Mutating a minibinder against a DUF4398 domain-containing protein

The target is a DUF4398 domain-containing protein from Gammaproteobacteria.

Target sequence: MKIYSGLIVLYLCVLGLGGCNQNSNQYLFSHPRRFHQILLRCASLPFSQAVANDQCRSAGLYMHSLIEAVGGDKLMYNPQAFGGDILQAEMDAGSLQIRVDALKKQIIQQPQDANLLDQLHLAEQALQQQQQKIEIMTRLAAINEGM

Starting binder sequence: MTKKEEKQKKFDEFLEEQGLTREEFYELADSSKISAYDKFVLLEIVQGFDPDSVEYLPEFIKKLKKKKKK

The predicted pose of the binder on its target:
């Protein structure tokens, strides 16, 4: 069973692979300065106007996707705990990197071992997913601090 | 009824349980000093309130009411 397949789909949905729209999740994730400009503009509006504004609605959906991917709701009520979650994710990524490096060394000695190659593939996927999680968490923490 | 419309209805039902109309909630949000982060969380909640992700929302409403204290 591929436990990580749902996480890969979730990250792709967060990135919004379906659009050329400048307000799409893919565009906003790739253009953090543009998102920052939108955030500042929308934050200055009365809430009733922001809710009715298409650009602000799209930015809100983007933010929600990031929040859901990493449990970012914690920033609303316990930002210190969320900071601890980032540190834990960074430590987990470090452990995964060590495992990836160790598997690569073992594969040099046994290059046709299918079990080692499968373990390396799974470890590399886990590392990539953890790095993406850290990137999202770091961006959310920066937004919450008022960048 | 779409999933988005179903979530909107559930959000209005949640507000009713809190003793708020949607308009009163908007006024509460406008009268409170909230971060840009919190405002964008609220924008999504209003557009697509998901009961399964609701556990932080009562605390957030409490936070808004606390900030309106003038």
């Amino acid at each position: 069973m591929k436990i990580y397949s749902g996480l890969i789909v979730l990250y792709l949905c967060v990135l919004g692979l379906g659009g050329c729209n400048q307000n799409s999740n893919q565009y906003l994730f790739s253009h953090p300065r543009r998102f920052h400009q939108i955030l500042l503009r929308c934050a200055s509006l009365p809430f009733s106007q922001a809710v009715a504004n298409d650009q602000c609605r799209s930015a809100g959906l983007y933010m929600h996707s990031l929040i859901e991917a990493v449990g970012g709701d914690k920033l609303m009520y316990n930002p210190q705990a969320f900071g601890g979650d980032i540190l834990q994710a960074e430590m987990d990524a470090g452990s995964l990197q060590i495992r990836v490096d160790a598997l690569k060394k073992q594969i040099i000695q046994q290059p046709q071992d299918a079990n080692l190659l499968d373990q390396l593939h799974l470890a590399e996927q886990a590392l990539q997913q953890q790095q993406q999680k850290i990137e999202i968490m770091t961006r959310l923490a920066a937004i919450n601090e008022g960048m | 009824m779409t999933k988005k419309e179903e979530k909107q209805k559930k959000f209005d039902e949640f507000l009713e349980e809190q003793g708020l109309t949607r308009e009163e909630f908007y006024e509460l949000a406008d009268s409170s000093k909230i971060s840009a982060y919190d405002k964008f969380v609220l924008l999504e909640i209003v557009q697509g309130f998901d009961p399964d992700s609701v556990e932080y929302l009562p605390e957030f409403i409490k936070k808004l009411k606390k900030k309106k204290k003038k």

All structures and binding outcomes described here are computational predictions, not measurements.

1. The first mutant carries D30S and K63M. In the starting binder, D30 of helix 2 rests against target P46 and F47 and hydrogen-bonds to the F47 backbone, while K63 of helix 4 grazes target M76. With both mutations in place, the binder is predicted to bind less well. No reliable pose emerges. Loss of the aspartate's hydrogen bond is a plausible cause, though K63M may contribute. The starting design remains the parent sequence, the best so far and the basis of the next mutant.

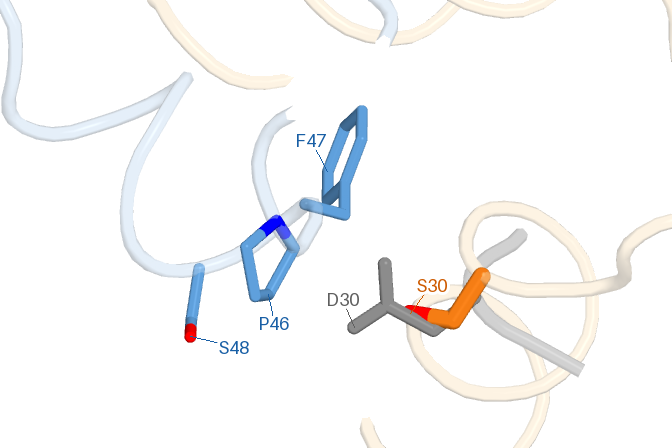
D30S beside target P46, F47 and S48, with the old side chain in gray, the new in orange and target residues in blue. Each close-up shows one of several predicted models, with close polar atoms joined by dashes; the text counts only contacts that most of the models share.

2. The next mutant combines Y26N, Y37W and F40Y. Binder Y26, in helix 2, touches target F47 and S48. In helix 3, Y37 lies among target M63, I67, L75, M76, L140, I143 and N144 and hydrogen-bonds to the G72 backbone, while F40 meets target L39, C42, A59 and M63. Introduced together, the mutations impair predicted binding and are dropped. The binder cannot be placed with confidence; the larger rings may crowd their sites, or the asparagine may cover target F47 poorly.

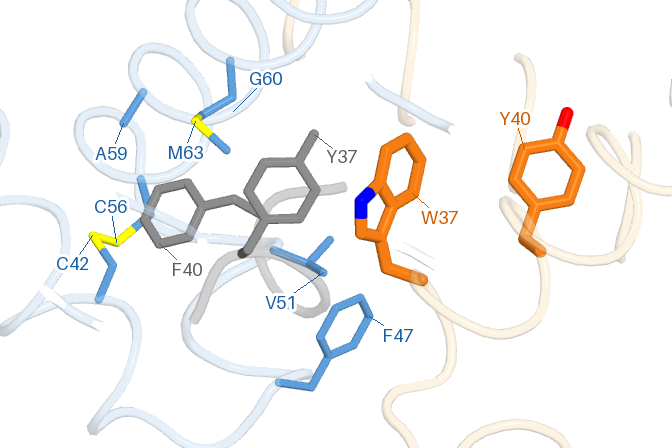
Y37W and F40Y, laid onto the parent's pose, with target C42, A59 and M63.

3. A29S, Y37A and Q47Y alter binder A29, which touches target F47 from helix 2, Y37 in its largely hydrophobic pocket, and Q47, which meets target R57 from helix 3. In this mutant the modelled interaction is weakened, and the parent sequence stands. There is no dependable structure to inspect. Alanine would probably leave much of the pocket empty, but its effect is not isolated.

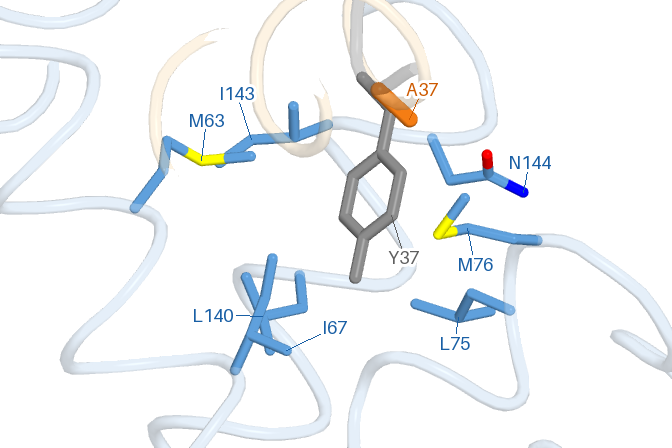
Y37A, laid onto the parent's pose, among target M63, I67, L75, M76 and I143.

4. V41M and L43I both fall in helix 3, where V41 touches target M76 and L43 lies against target F47, A50 and V51. It would seem that the pair leaves predicted affinity higher, and both mutations enter the parent sequence. Binder M41 reaches target I67 and D73 as well as M76, I43 keeps the leucine's partners, and Y37 loses target M76. The longer reach of methionine may explain the gain, although a better fit of isoleucine is also possible.

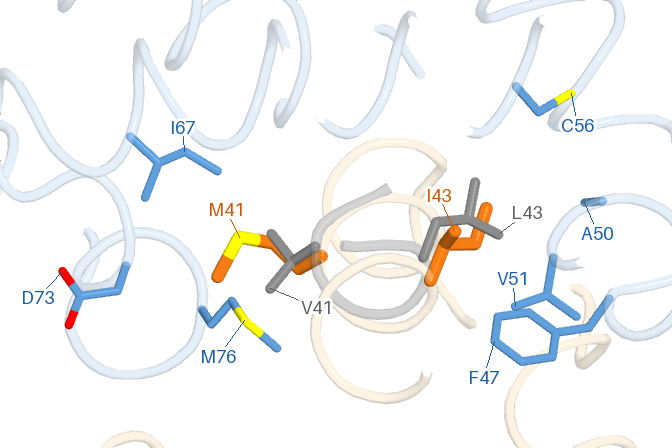
L43I and V41M with target F47, A50, V51, I67, D73 and M76.

5. F40M replaces a helix 3 ring that sits against target L39, C42, C56, A59 and M63. The predicted outcome is a gain of affinity, and the mutation is kept. Methionine retains these partners except C56, and binder Y37 regains target M76. Since the mutation comes alone, the credit belongs to it; a flexible hydrophobic chain probably settles into this site more easily than a rigid ring.

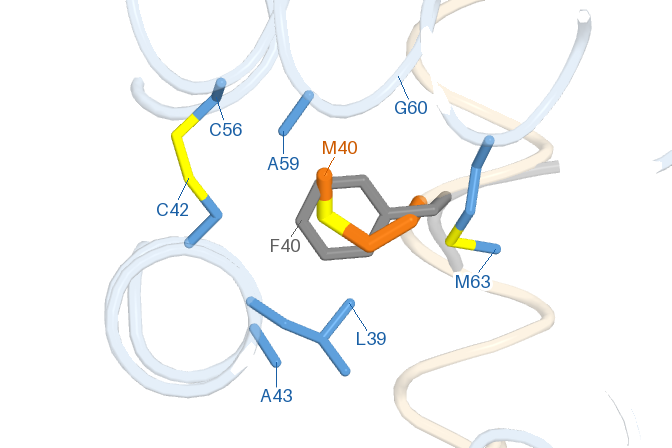
F40M among target L39, C42, C56, A59 and M63.

6. E44H changes a helix 3 glutamate that leans on target L61 and H64. Relative to the parent sequence, computed affinity stays about level, and the mutation is not adopted. Histidine keeps those neighbours and adds target G60, which suggests that the negative charge is dispensable here and that an added contact need not bring a benefit.

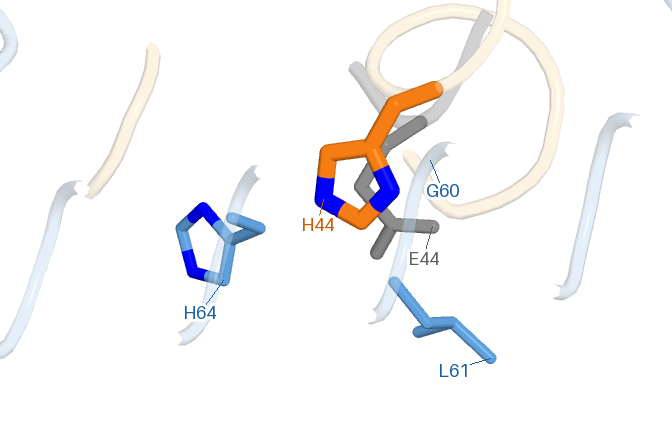
E44H beside target G60, L61 and H64.

7. A29V is paired with E59R. Binder A29 touches target F47, whereas E59, in helix 4, has no lasting contact with the target. With these mutations the binder is expected to bind better, and both are carried forward. V29 still meets target F47 and R59 finds no steady partner; elsewhere, binder M41 picks up target D73 and binder F25 loses target F47. Valine may cover the aromatic ring more snugly, but an indirect effect of the charge reversal cannot be excluded.

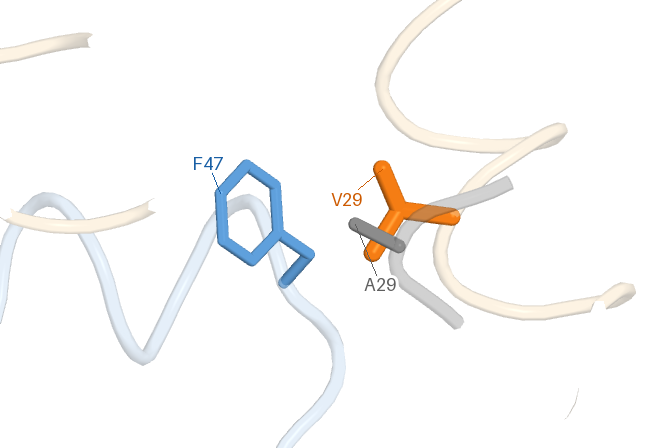
A29V beside target F47.

8. D30K and E44L replace two binder acids: D30, which touches target P46 and bonds to the F47 backbone, and E44, which lies against target L61 and H64. When introduced into the parent sequence, they severely impair predicted binding and are discarded. No trustworthy pose is found. Lysine cannot accept a backbone hydrogen bond as a carboxylate can, which is a likely cause, though the leucine may add to the loss.

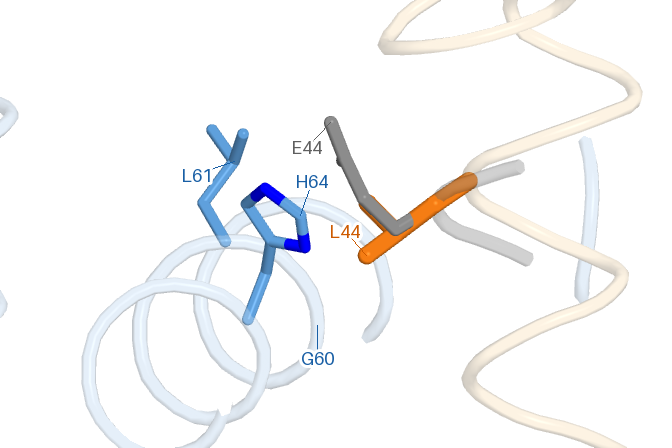
E44L beside target G60, L61 and H64.

9. Y37L and M41L occupy successive turns of helix 3. Y37 fills the pocket around target M63, I67 and L75 and bonds to the G72 backbone; M41 touches target I67, D73 and M76. The predicted interaction is weaker in this mutant, so the parent sequence is retained. L37 keeps only target M63, I143 and N144, while L41 meets target M63, H64, I67 and M76, and binder A36 shifts from target L39 to M147. In this combination the pocket appears less fully occupied, although neither leucine can be blamed alone.

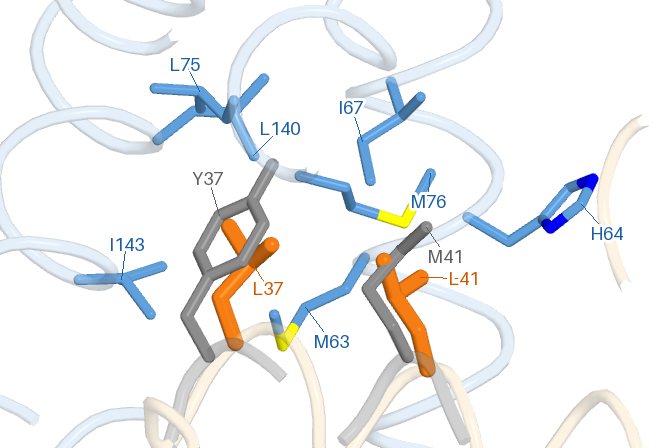
Y37L and M41L with target M63, H64, I67, L75, M76 and I143.

10. I43Y and V46F place aromatic rings in helix 3, where I43 touches target F47, A50 and V51 and V46 touches target F47. The pair appears to leave predicted affinity far lower and is set aside. Y43 adds target R57 and F46 adds target V51, yet binder A36, M40 and E44 lose target L39, A59 and L61, respectively. The rings may be bulky enough to lever the helix out of its seat.

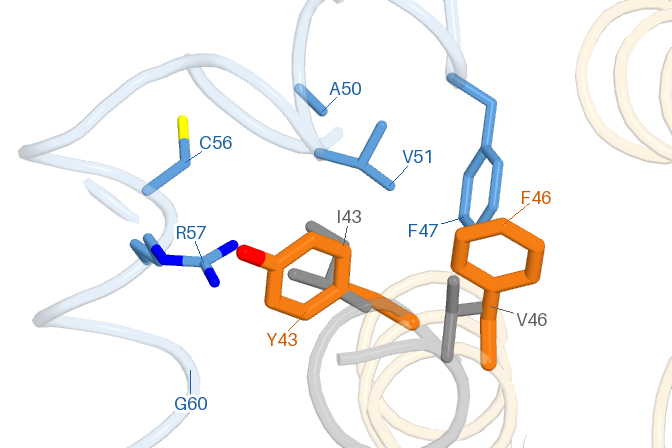
I43Y and V46F with target F47, A50, V51 and R57.

11. Y26N, I43K and Y56R are made together. Binder Y26 lies on target F47 and S48, I43 on target F47, A50 and V51, and Y56, in helix 4, on target M76. The prediction is a loss of affinity, and none is kept. N26 only brushes its former partners, K43 retains those of isoleucine, and R56 moves to target Y77. Polar and charged groups probably suit these mostly nonpolar surfaces poorly, though their separate costs are unknown.

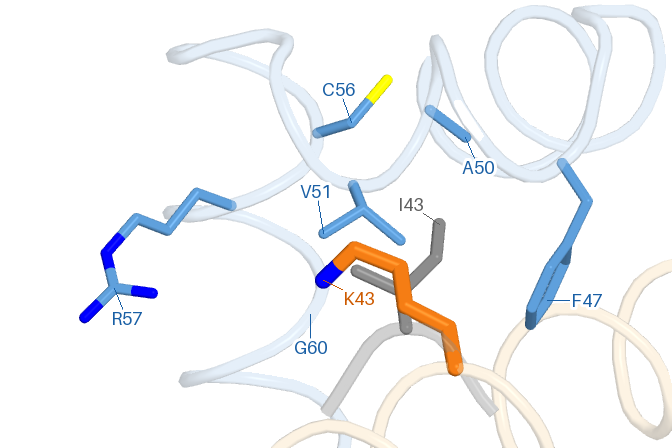
I43K with target F47, A50, V51 and R57.

12. D30V alone replaces the helix 2 aspartate that touches target P46 and F47 and hydrogen-bonds to the F47 backbone. Computed affinity falls steeply relative to the parent sequence, which therefore keeps D30. The complex no longer has a well-defined arrangement. This result isolates position 30 as important, most likely because valine cannot accept the hydrogen bond, a reading consistent with the earlier serine and lysine mutants.

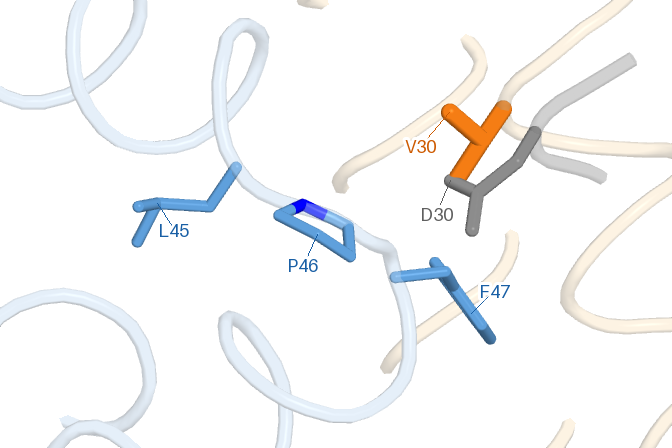
D30V beside target L45, P46 and F47.

13. Y37F, E44H and Q47N all lie in helix 3. Y37 bonds to the target G72 backbone from its pocket, E44 touches target L61 and H64, and Q47 bonds to target R57 and the V51 backbone. With all three in place, the binder is predicted to bind better, and this mutant becomes the parent sequence. F37 gives up target G72 and L140 but gains M76, H44 adds target G60, and N47 keeps the bond to target V51 while resting against R57. The tyrosine's hydrogen bond thus seems dispensable. Since E44H alone is about neutral, the gain may come from the other mutations or from the combination.

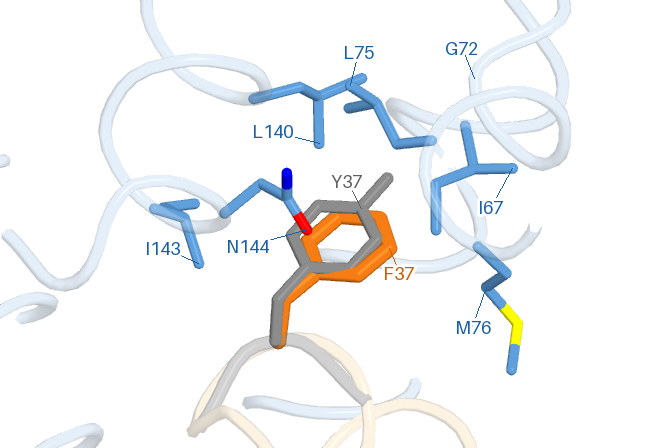
Y37F among target I67, G72, L75, M76 and L140.

14. Y26F and F37H change binder Y26, which lies on target F47 and S48, and F37, which touches target M63, I67, L75, M76, I143 and N144. Together they impair modelled binding, and neither is carried forward. F26 preserves the tyrosine's contacts, whereas H37 loses target I67 and M76. The histidine is the likelier cause, as its smaller, polar ring is a poor match for a hydrophobic pocket.

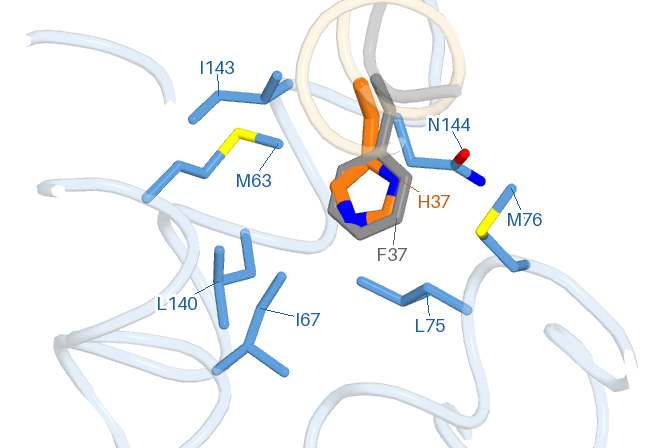
F37H among target M63, I67, L75, M76 and I143.

15. S35L, M41I and K63Q affect binder S35, a loop residue that skims target N144, M41, which touches target M63, I67 and M76, and K63, which just reaches target M76. The predicted interaction is essentially preserved, and the parent sequence is unchanged. L35 remains marginal, I41 keeps the methionine's partners, and Q63 has no steady contact. Position 41 seems to tolerate another sizeable aliphatic chain.

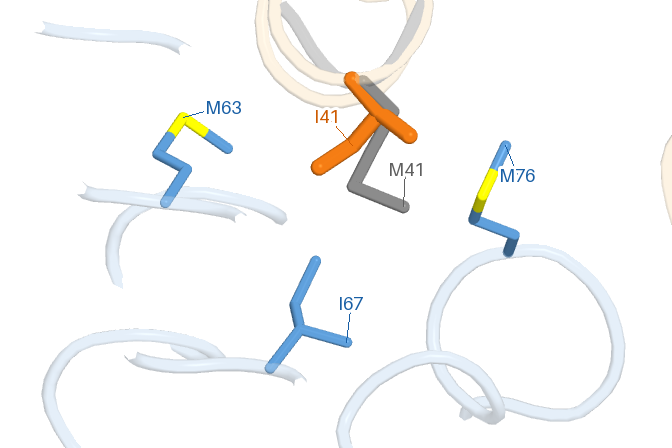
M41I beside target M63, I67 and M76.

16. A36L, F37L and E55P come together. In helix 3, A36 touches target L39 and F37 occupies the pocket around target I67 and L75; binder E55, in a loop, has no stable partner. It would seem that these mutations leave computed affinity higher, and all are adopted. L36 extends to target L40, L37 exchanges target M76 for L140, and binder S35 now hydrogen-bonds to target N144. P55 makes no steady contact, though it might stiffen the loop. Leucine at position 37 engages more of the pocket than in mutant 9, so its value probably depends on its neighbours.

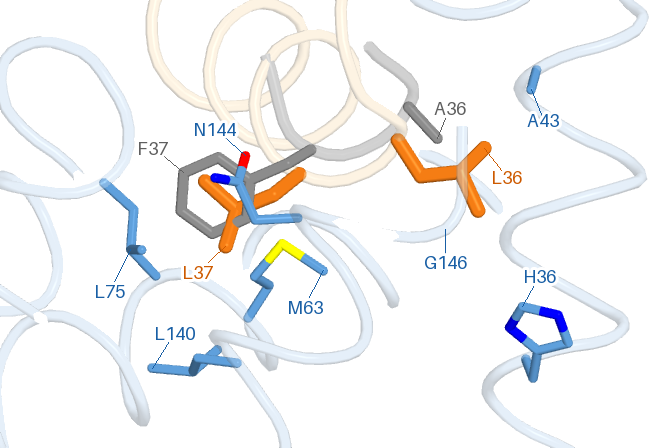
F37L and A36L with target H36, A43, M63, L75, L140 and N144.

17. I34D, D38L and N47E change binder I34, a loop residue without steady contact, D38, which grazes target L75, M76 and N144 from helix 3, and N47, which here bonds to target R57 and the V51 backbone. The predicted outcome is a large loss of affinity, and the mutant is dropped. D34 finds no partner, L38 touches target M76, and E47 forms a salt bridge with target R57 but loses the backbone bond. Binder L37 also loses target L140 and I143. The salt bridge apparently cannot offset these losses, some of which may stem from disturbing the start of helix 3.

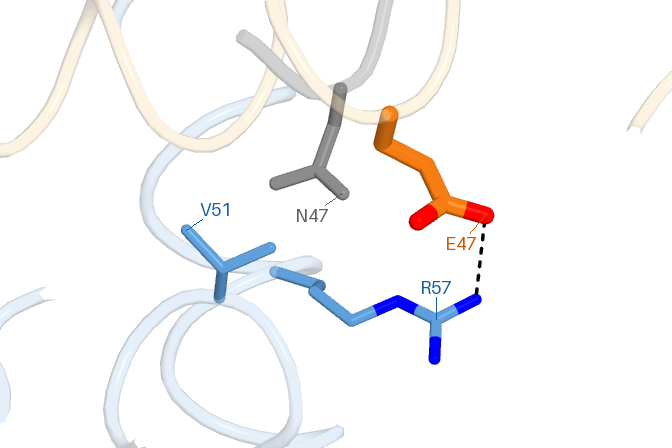
N47E beside target V51 and R57.

18. D30E and K39D alter two binder residues that bond to the target backbone: D30 at target F47, and K39, in helix 3, at target A43 and L45. Relative to the parent sequence, predicted affinity stays about level, and the pair is not taken up. E30 keeps its hydrogen bond but loses the packing against target P46 and F47, while D39 merely touches target A43. This suggests that a carboxylate is what position 30 needs and that the lysine's bonds matter less, unless the two effects cancel.

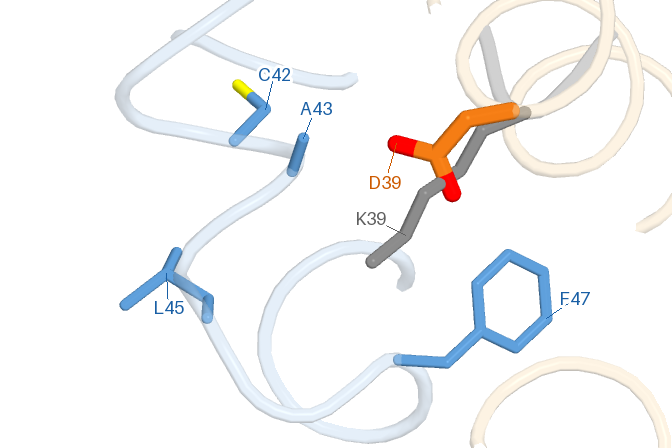
K39D with target C42, A43, L45 and F47.

19. L37F, L42E and I43Y lie along helix 3. L37 sits in the pocket around target I67 and L75, L42 touches target F47, and I43 touches target F47, A50, V51 and C56. With these mutations the binder is expected to bind far worse, and the parent sequence stands. No convincing pose is obtained. Because phenylalanine at position 37 is tolerated in mutant 13, the likelier causes are the charge beside target F47 and the bulky tyrosine, which also features in mutant 10.

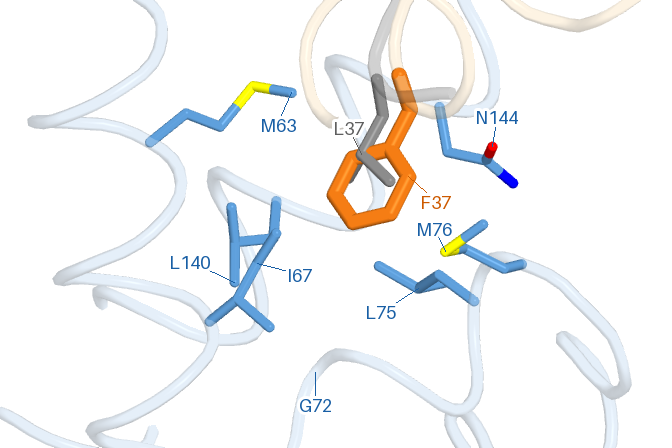
L37F among target M63, I67, L75, M76 and L140.

The best design overall carries A29V, A36L, Y37L, F40M, V41M, L43I, E44H, Q47N, E55P and E59R. It is predicted to bind far better than the starting design, and its interface is modelled with confidence.

Final binder sequence: MTKKEEKQKKFDEFLEEQGLTREEFYELVDSSKISLLDKMMLIHIVNGFDPDSVPYLPRFIKKLKKKKKK

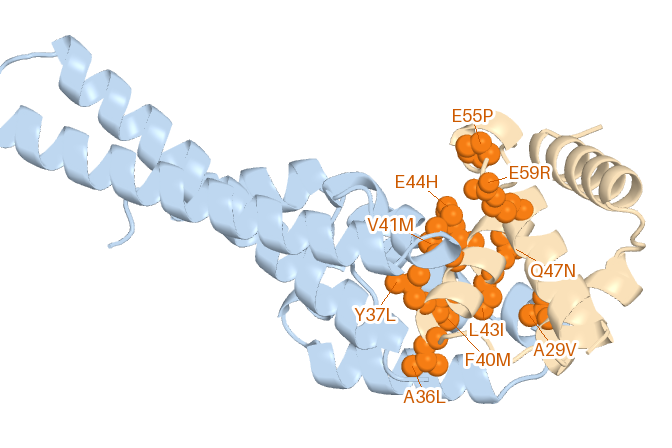
The final complex, with the target in pale blue, the binder in pale orange and the side chains that differ from the start as orange spheres.

The predictions favor a binder whose helix 3 lays medium-sized hydrophobic side chains along the target. Methionine is preferred to phenylalanine at binder position 40, against target L39, C42, A59 and M63. Position 37 suits phenylalanine, or leucine in the company of binder L36 and M41, in the pocket lined by target M63, I67, L75 and I143. Position 41 accepts methionine or isoleucine against target I67 and M76. A further cluster, including binder Y26, V29, L42, I43 and V46, surrounds target F47 with largely nonpolar surface.

Among polar residues, the predictions most clearly favor a carboxylate at binder position 30, bonded to the target F47 backbone. They also support asparagine at position 47, bonded to the target V51 backbone, and allow histidine or glutamate at position 44. They disfavor removing the acid at position 30 and, on the less direct evidence of combined mutations, placing alanine, histidine or tryptophan at position 37, aromatic rings at positions 43 and 46, or charges at positions 42 and 43.